# Nanobody substitutions against a bacterial DNA (cytosine-5-)-methyltransferase

The surface this nanobody covered combined helices, β-strands and short loops, with aromatic and aliphatic side chains lying among charged ones. It belonged to a bacterial DNA (cytosine-5-)-methyltransferase, possibly a single domain of that protein. Every structure and binding effect described here was computed, and none was measured.

Target sequence: MTALGKVLRKRPTDAEKLLWKQLRLKQIEGFKFRRQQPIDNYIVDFVCFEKRIVIEVDGGQHATQSEDDIARDTYLRRQEFKVLRFWNNEVLQNINGVLEVIRESCLSPAP

Starting nanobody: DVQLVESGGGLVNPGGSLRLSCAASGRLFRFASFGWFRQAPGKEREFVVAINRSGKTQDAVSLEGRFTISRDNAKNTVYLQINSLRPEDTAVYYCASVYTGGSGPYDEEISYDYWGQGTLVTVSS

Backbone model:
């Protein structure tokens, strides 16, 4: 990682910091998560490549889905990623529930 | 795992109304999006209506708004209100769910990870 790459990264929100503390060091069932990773033209908040799970933490409880969000999620799903989206307040106010959803997604693909 | 149990099916007269329930197990209900599908005898299963985590809904256009989905996060239950019932509404109705769901699409079966066993609605002719 170059120094330029580090300068170009977005600073993490409090919710992203809290979630990273729980995902780092293979704490979720031994799976490795990485943060702020490029996937093609997108930078995702968190990803586990082994399970092909992308996690996005949205900046608020906004009610709209932009065309860019739809295109991003559609592209990631075509690359066989499962995309989990959480709101900042869900992470800050119910981290245990968020982590359980992530754990379920890591362990139990639908039949 | 999410377990889904539908109830409320039965025999109803044409023009009547019926409310189906889908009880979801576990404390993760608020993280799920839900859909209702139905399968009439001899036909493919088809989308009816869906509700996402924020309460926004998507309806099958062909059903003319006669089907309304709602959710009660305190009771971990999703409801399907069926109005102006017609004999062609006779089908097994299925509840389906998926965690978070991203941006959709909600009208396709492949978008859902968990399925109930269904409840039969019969509309007399």
């Amino acid at each position: 990682m170059t120094a330029l790459g580090k300068v170009l990264r977005k600073r993490p929100t409090d919710a992203e910091k809290l979630l990273w503390k729980q995902l780092r060091l293979k704490q979720i069932e031994g799976f490795k998560f990485r943060r702020q990773q490029p996937i093609d033209n997108y930078i995702v908040d968190f990803v586990c490549f082994e399970k092909r799970i992308v996690i996005e933490v949205d900046g608020g409880q906004h009610a709209t889905q932009s065309e860019d969000d739809i295109a991003r999620d559609t592209y990631l799903r075509r690359q066989e990623f499962k995309v989990l989206r959480f709101w900042n307040n869900e992470v800050l106010q119910n981290i245990n529930g968020v982590l359980e959803v992530i754990r379920e997604s890591c362990l139990s693909p639908a039949p | 795992d999410v377990q889904l149990v539908e109830s409320g099916g039965g025999l109803v007269n044409p023009g009547g109304s019926l409310r189906l329930s889908c009880a979801a197990s576990g404390r993760l209900f608020r993280f799920a999006s839900f859909g209702w599908f139905r399968q009439a005898p001899g036909k493919e299963r088809e989308f009816v209506v869906a509700i996402n985590r924020s309460g926004k809904t998507q309806d099958a256009v062909s059903l003319e708004g006669r089907f309304t989905i709602s959710r009660d996060n305190a009771k971990n239950t999703v409801y399907l209100q069926i109005n102006s019932l017609r004999p062609e509404d006779t089908a097994v109705y299925y509840c389906a769910s998926v965690y978070t769901g991203g941006s959709g699409p909600y009208d396709e079966e492949i978008s859902y990870d968990y399925w109930g066993q269904g409840t039969l609605v019969t509309v007399s002719s």

Numbering runs sequentially along each chain, without an antibody numbering scheme. Each mutant carried one substitution in the nanobody and was compared with the baseline, meaning the best design up to that point.

## S54D

S54D left predicted binding about the same. In CDR2, Ser54 rested against the target's Trp87, and aspartate did likewise. Elsewhere, the nanobody's Tyr114 gained a hydrogen bond to target Ser108, while its Gly104 lost one to target Arg77. The starting design remained the baseline.

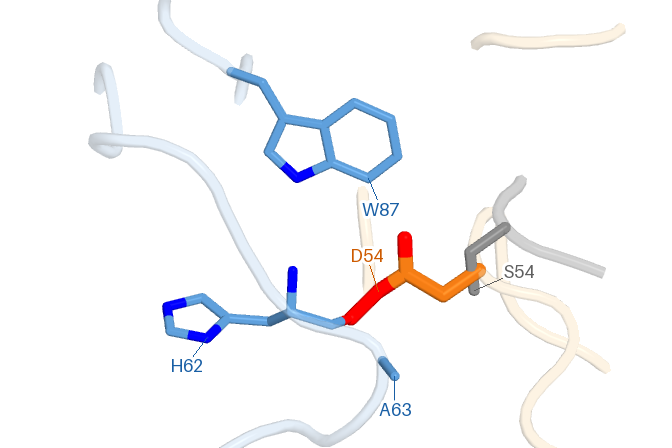
S54D near target His62, Ala63 and Trp87, with the old side chain in gray, the new one in orange and target residues in blue. Here and below, any dashes link polar atoms that lie close in one sampled model; only those that persist from model to model count as bonds in the text.

## R53W

The R53W mutant was predicted to bind more weakly. Arg53, in CDR2, had formed a salt bridge with the target's Glu90 and a hydrogen bond to the backbone of its Arg85. Tryptophan lay against target Phe86, Trp87 and Glu90 but made neither bond, suggesting that aromatic contact could not replace them.

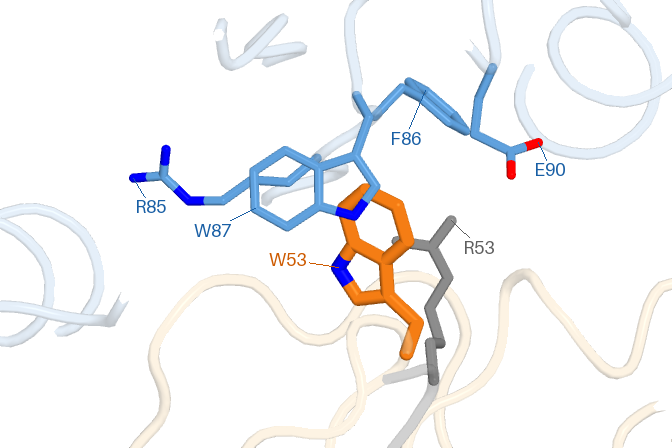
R53W with target Arg85, Phe86, Trp87 and Glu90.

## R53P

R53P underperformed badly in silico, and the mutant could not be placed reliably on the target. Proline has neither the reach nor the charge to pair with target Glu90, and it may also have distorted CDR2. Arg53 stayed.

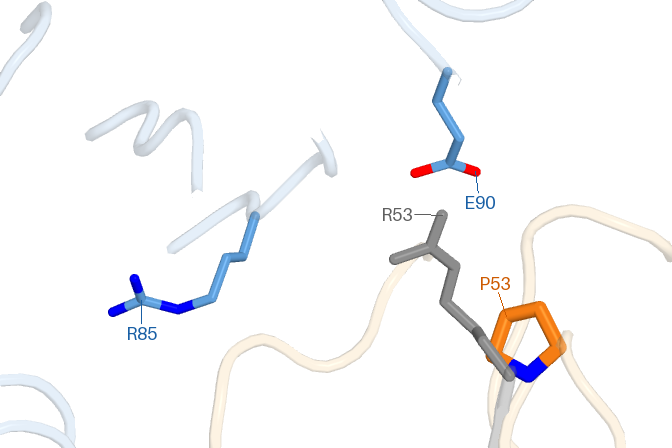
R53P with target Arg85 and Glu90.

## S54F

Predicted binding hardly moved with S54F. Phenylalanine touched the target's Trp87, as serine had, and the nanobody's Tyr106 and Tyr114 gained hydrogen bonds to target Gln65 and Ser108, respectively. Neither these bonds nor the added ring brought a net advantage, so serine was retained.

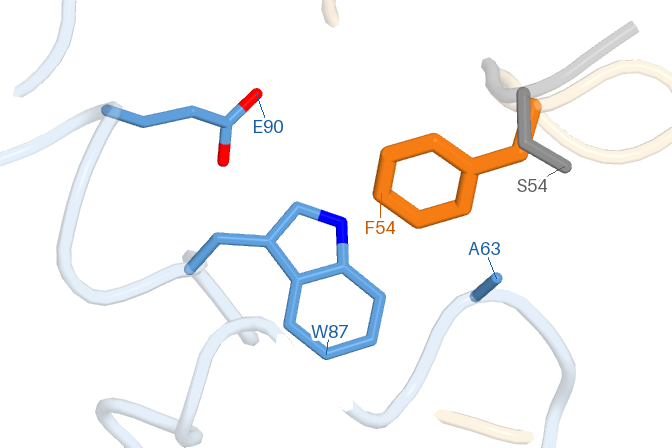
S54F near target Ala63, Trp87 and Glu90.

## T100M

T100M was predicted to diminish binding. In CDR3, Thr100 had nestled against the target's Leu84 and Phe86 and hydrogen-bonded to the backbone of its Arg85. The mutant's placement was uncertain, but methionine is longer and lacks a hydroxyl, which may have suited this close approach to the strand poorly.

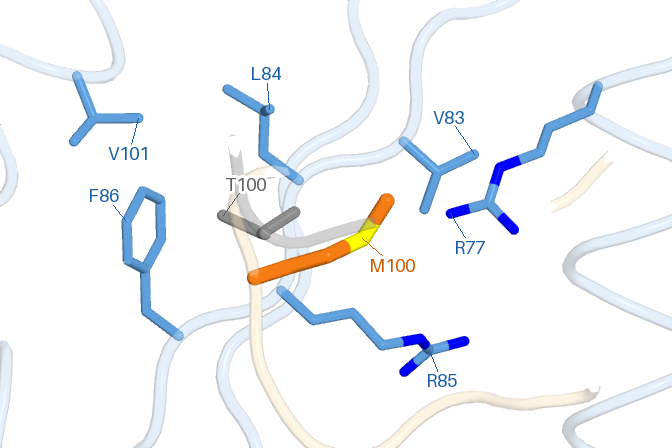
T100M with target Leu84, Arg85, Phe86 and their neighbors.

## L28F

L28F underperformed in silico. Leu28, in CDR1, lay against Glu100 and Val101 on a target helix. Phenylalanine kept those contacts and also reached target Gly97, while the nanobody's Gly101 lost its backbone hydrogen bond to target Arg77. The extra bulk apparently offered nothing useful beside this partly acidic surface.

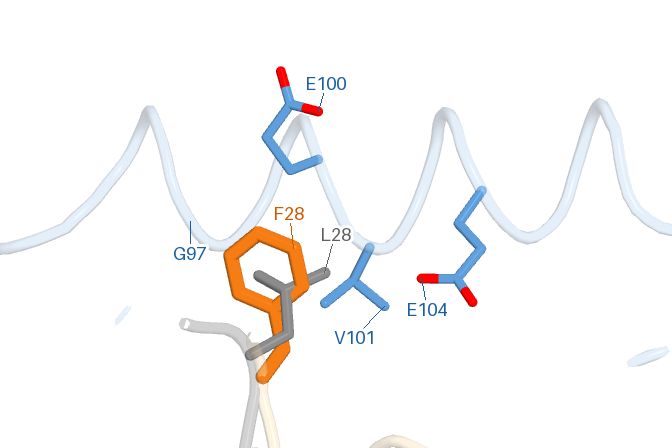
L28F with target Gly97, Glu100, Val101 and Glu104.

## S103R

With S103R, the nanobody was predicted to bind more weakly. Ser103, in CDR3, had hydrogen-bonded to the target's Gln65 and Asp73 and touched its Ile70. Arginine might seem a good partner for an aspartate, but no dependable complex emerged. It was perhaps too long for a site where serine already reached its partners.

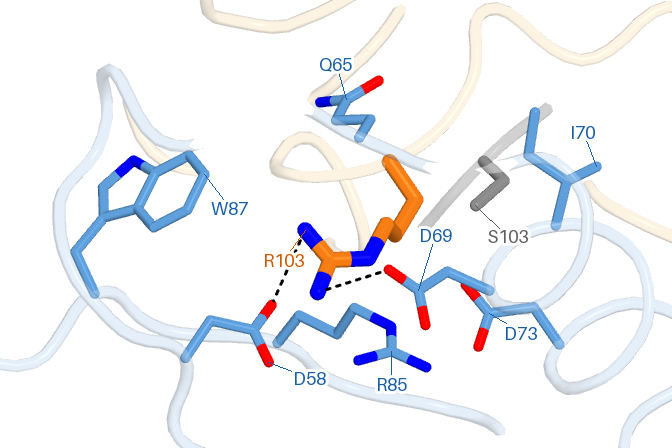
S103R among target residues including Gln65, Ile70 and Asp73.

## L28Y

L28Y was predicted to diminish binding. Leucine's contacts with target Glu100 and Val101 gave way to an uncertain binding arrangement. Together with the phenylalanine result, this suggested that a large ring fitted poorly here, even with a hydroxyl attached.

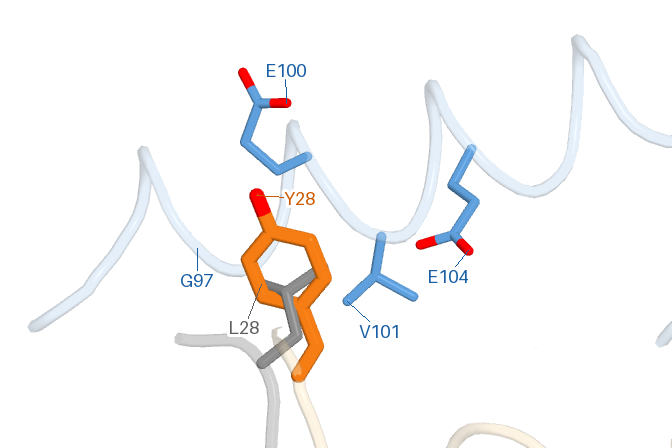
L28Y beside target Gly97, Glu100, Val101 and Glu104.

## F31R

The F31R mutant was predicted to bind far more weakly. Phe31, in CDR1, had occupied a mostly nonpolar patch formed by the target's Phe86, Glu90, Gly97, Val98 and Val101. The mutant could not be positioned with confidence. Burying a charge there was probably costly, despite the nearby glutamate.

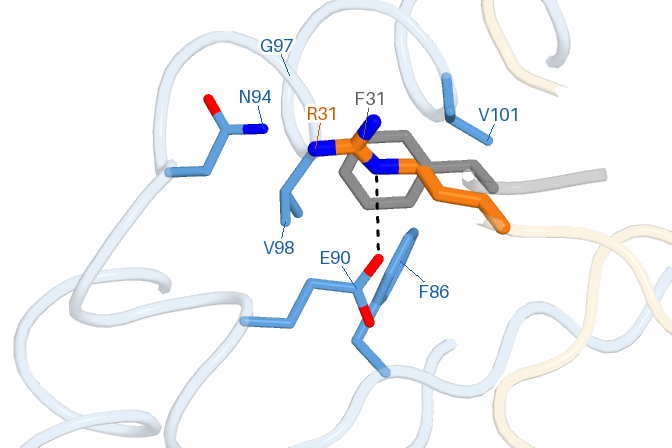
F31R with target Phe86, Glu90, Asn94, Gly97, Val98 and Val101.

## S54K

S54K performed about as well as the baseline in silico and was not adopted. Lysine kept serine's contact with target Trp87, although the nanobody's Gly101 lost its hydrogen bond to target Arg77. Acidic, aromatic and basic side chains had now all been tolerated, implying that little depended on this position.

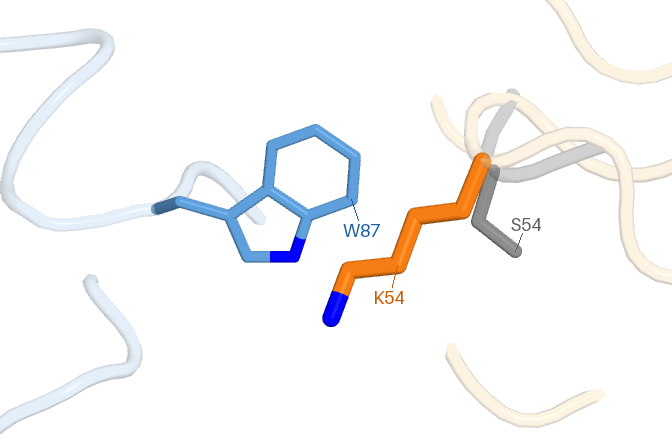
S54K next to target Trp87.

## G102R

G102R underperformed in silico. Gly102, in CDR3, had only grazed the target's Gln65, Asp73, Arg77, Val83 and Arg85, and the mutant gave no trustworthy arrangement. Arginine may have been crowded or repelled by the target's arginines, or the loop may have needed glycine's flexibility.

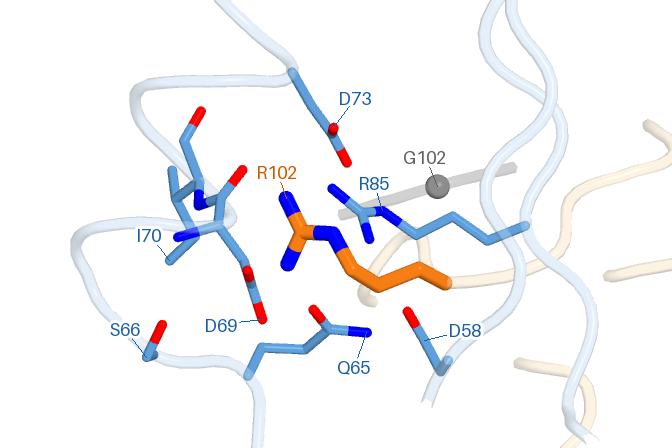
G102R laid onto the earlier design's pose, near target residues including Gln65, Asp73 and Arg85.

## L28P

Weaker binding was predicted for L28P. Where leucine had met target Glu100 and Val101, proline's contacts could not be established. Its ring restricts the backbone and removes an amide hydrogen, either of which could have unsettled CDR1. The starting design was still the baseline.

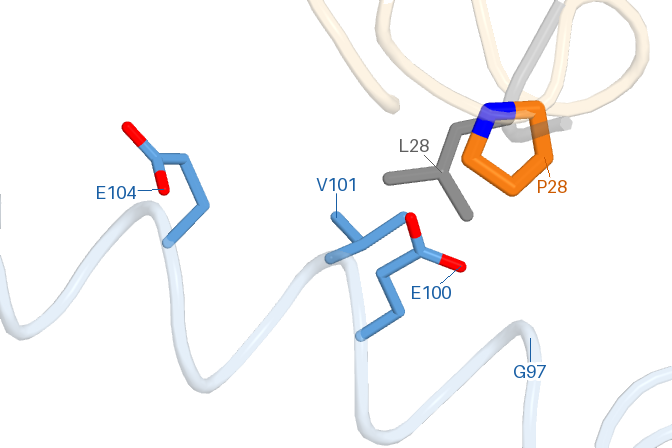
L28P near target Gly97, Glu100, Val101 and Glu104.

## L28T

L28T was predicted to boost binding and became the baseline. Threonine preserved leucine's contacts with target Glu100 and Val101, and it also touched and hydrogen-bonded to target Glu104. Its methyl and hydroxyl groups plausibly matched this mixed nonpolar and acidic surface.

CDR3 contacts shifted too. The nanobody's Tyr99 gained contact with target Leu84 and a backbone-to-backbone hydrogen bond with target Arg85, and its Ile110 met target Arg78. Meanwhile, its Thr100 lost its interactions with target Arg85 and Phe86, and its Gly101 lost the bond to target Arg77. The gain may therefore have reflected more than the local bond.

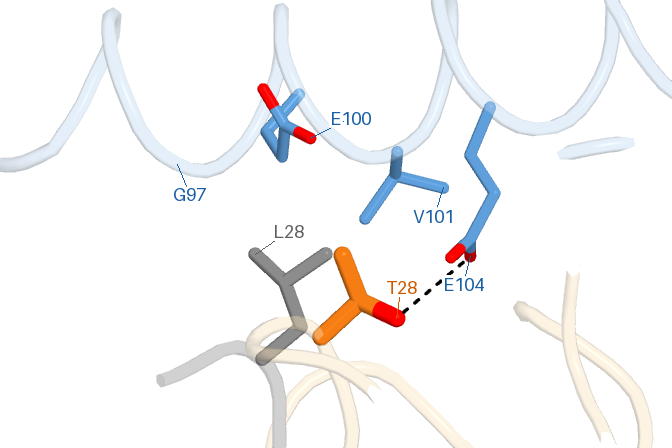
L28T with target Gly97, Glu100, Val101 and Glu104.

## S111T

S111T outperformed the new baseline in silico and was carried forward alongside L28T. Both serine and threonine at this CDR3 position only brushed the target's Arg77, so the contacts did not explain the improvement.

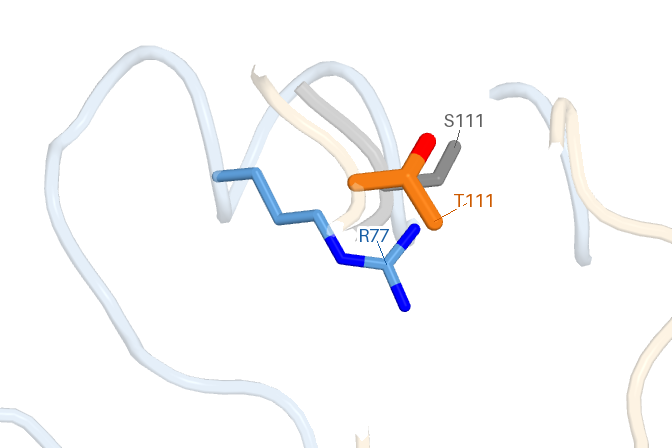
S111T near target Arg77.

## F31I

A large loss of binding was predicted for F31I, and the mutant's position on the target was unresolved. Isoleucine is hydrophobic, but it is smaller than phenylalanine and branched near the backbone. Taken with F31R, this suggested that the patch around target Phe86, Val98 and Val101 needed a broad, flat ring as well as nonpolar character.

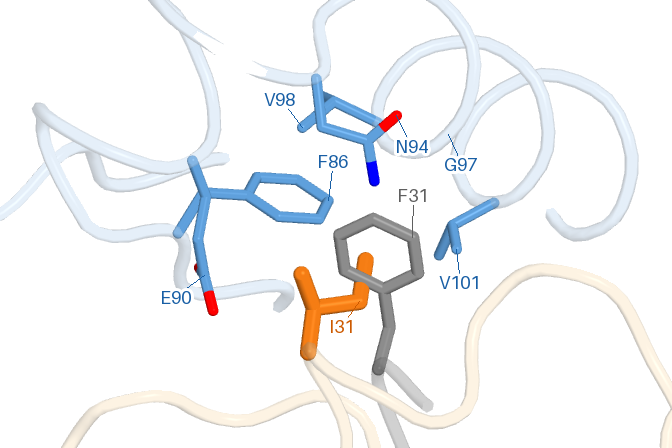
F31I with target Phe86, Val98, Val101 and surrounding residues.

## G101S

The G101S mutant was predicted to bind more tightly, and the substitution joined L28T and S111T in the baseline. By then Gly101, in CDR3, made only glancing contact with the target's Arg85 and Trp87. Serine hydrogen-bonded to target Asp58, formed a backbone-to-backbone bond with target Arg85, and settled against that residue and the adjacent Phe86 and Trp87. A small hydroxyl side chain seemed able to reach the aspartate while letting the loop lie close to the strand.

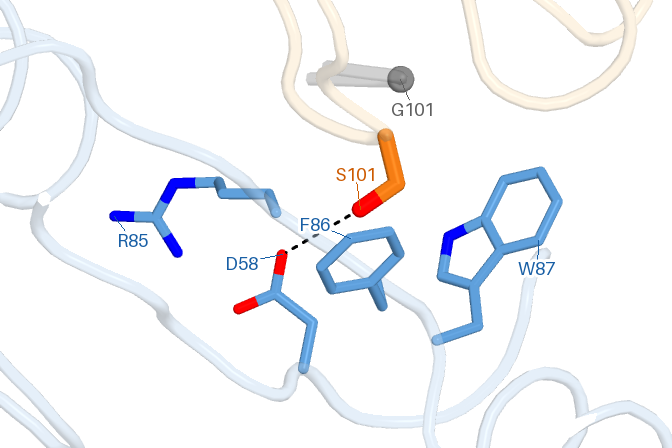
G101S with target Asp58, Arg85, Phe86 and Trp87.

## S101M

S101M underperformed in silico, so serine stayed. Methionine touched target Asp58, Phe86 and Trp87 but lost both of serine's hydrogen bonds. Nearby, the nanobody's Pro105 gained contact with target Ile70, while its Ser103 lost packing against target Gln65. As with glycine, the missing bonds offered a likely explanation.

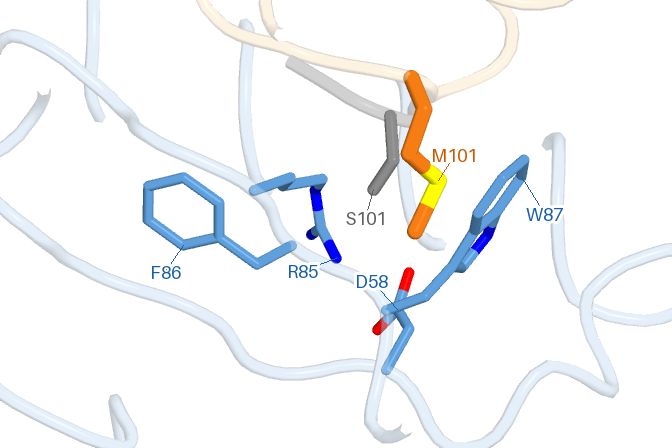
S101M with target Asp58, Arg85, Phe86 and Trp87.

## T28L

Restoring leucine with T28L was predicted to diminish binding sharply, and threonine was kept. Leucine touched the same target residues, Glu100, Val101 and Glu104, but could not hydrogen-bond to Glu104. This supported a role for the hydroxyl, although the contacts alone did not explain why the loss was so large.

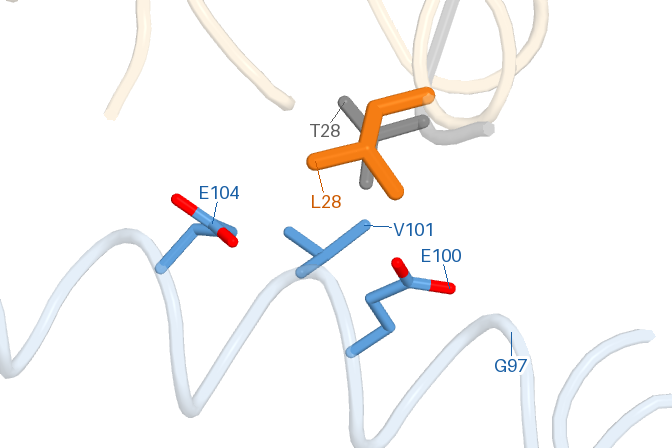
T28L with target Gly97, Glu100, Val101 and Glu104.

## S54D revisited

On the updated baseline, S54D again left predicted binding essentially unchanged. Serine now only skimmed target Gln61 and Trp87, whereas aspartate contacted Gln61 and hydrogen-bonded to it. A bond at the rim of an interface may merely replace one to water, which could explain the lack of benefit. Serine was retained.

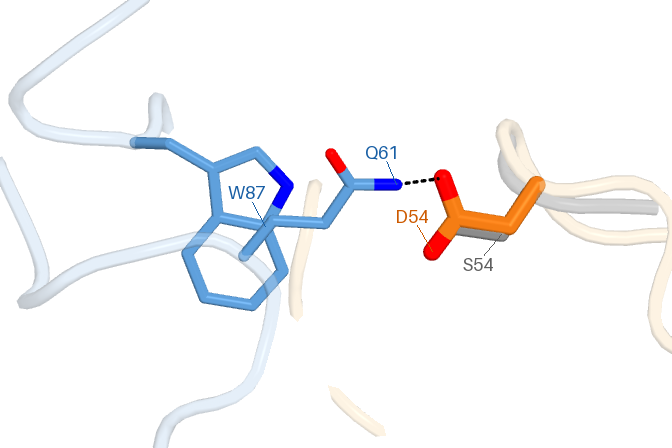
S54D with target Gln61 and Trp87.

## The resulting design

The best design combined L28T, G101S and S111T. It was predicted to bind far more tightly than the starting nanobody, with a confidently modelled interface.

Final nanobody: DVQLVESGGGLVNPGGSLRLSCAASGRTFRFASFGWFRQAPGKEREFVVAINRSGKTQDAVSLEGRFTISRDNAKNTVYLQINSLRPEDTAVYYCASVYTSGSGPYDEEITYDYWGQGTLVTVSS

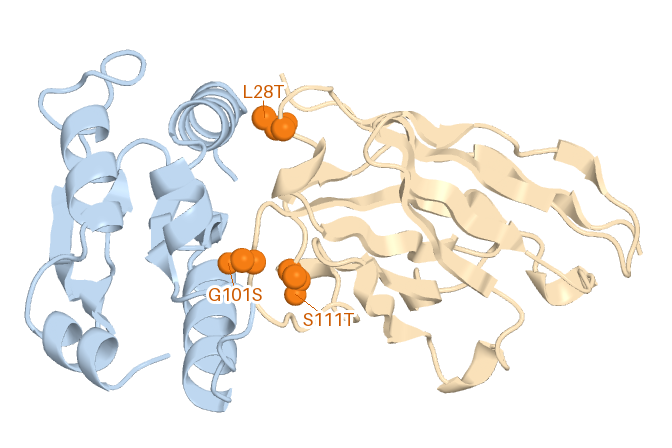
The whole final complex, with the target in pale blue, the nanobody in pale orange and side chains that differ from the start as orange spheres.

## What this target wants from a binder

The predictions favored two anchors present from the start: an aromatic ring at nanobody position 31, over the target's Phe86, Val98 and Val101, and arginine at position 53, reaching the target's Glu90 and Arg85 backbone.

They also favored small hydroxyl side chains beside acidic target residues, with Thr28 bonding to target Glu104 and Ser101 to target Asp58. The nanobody's Tyr99 and Ser101 both made backbone bonds to target Arg85, holding CDR3 against that strand, and its Ser103 engaged target Gln65 and Ile70. Threonine was preferred to serine at position 111 for unclear reasons, while position 54 accepted varied chemistry without predicted gain.

The predictions argued against aromatics, proline or leucine at nanobody position 28, arginine or isoleucine at 31, and tryptophan or proline at 53. Long side chains fared poorly throughout positions 100 to 103, whether methionine at 100 and 101 or arginine at 102 and 103. Across that stretch of CDR3, compact residues suited the modelled interface best.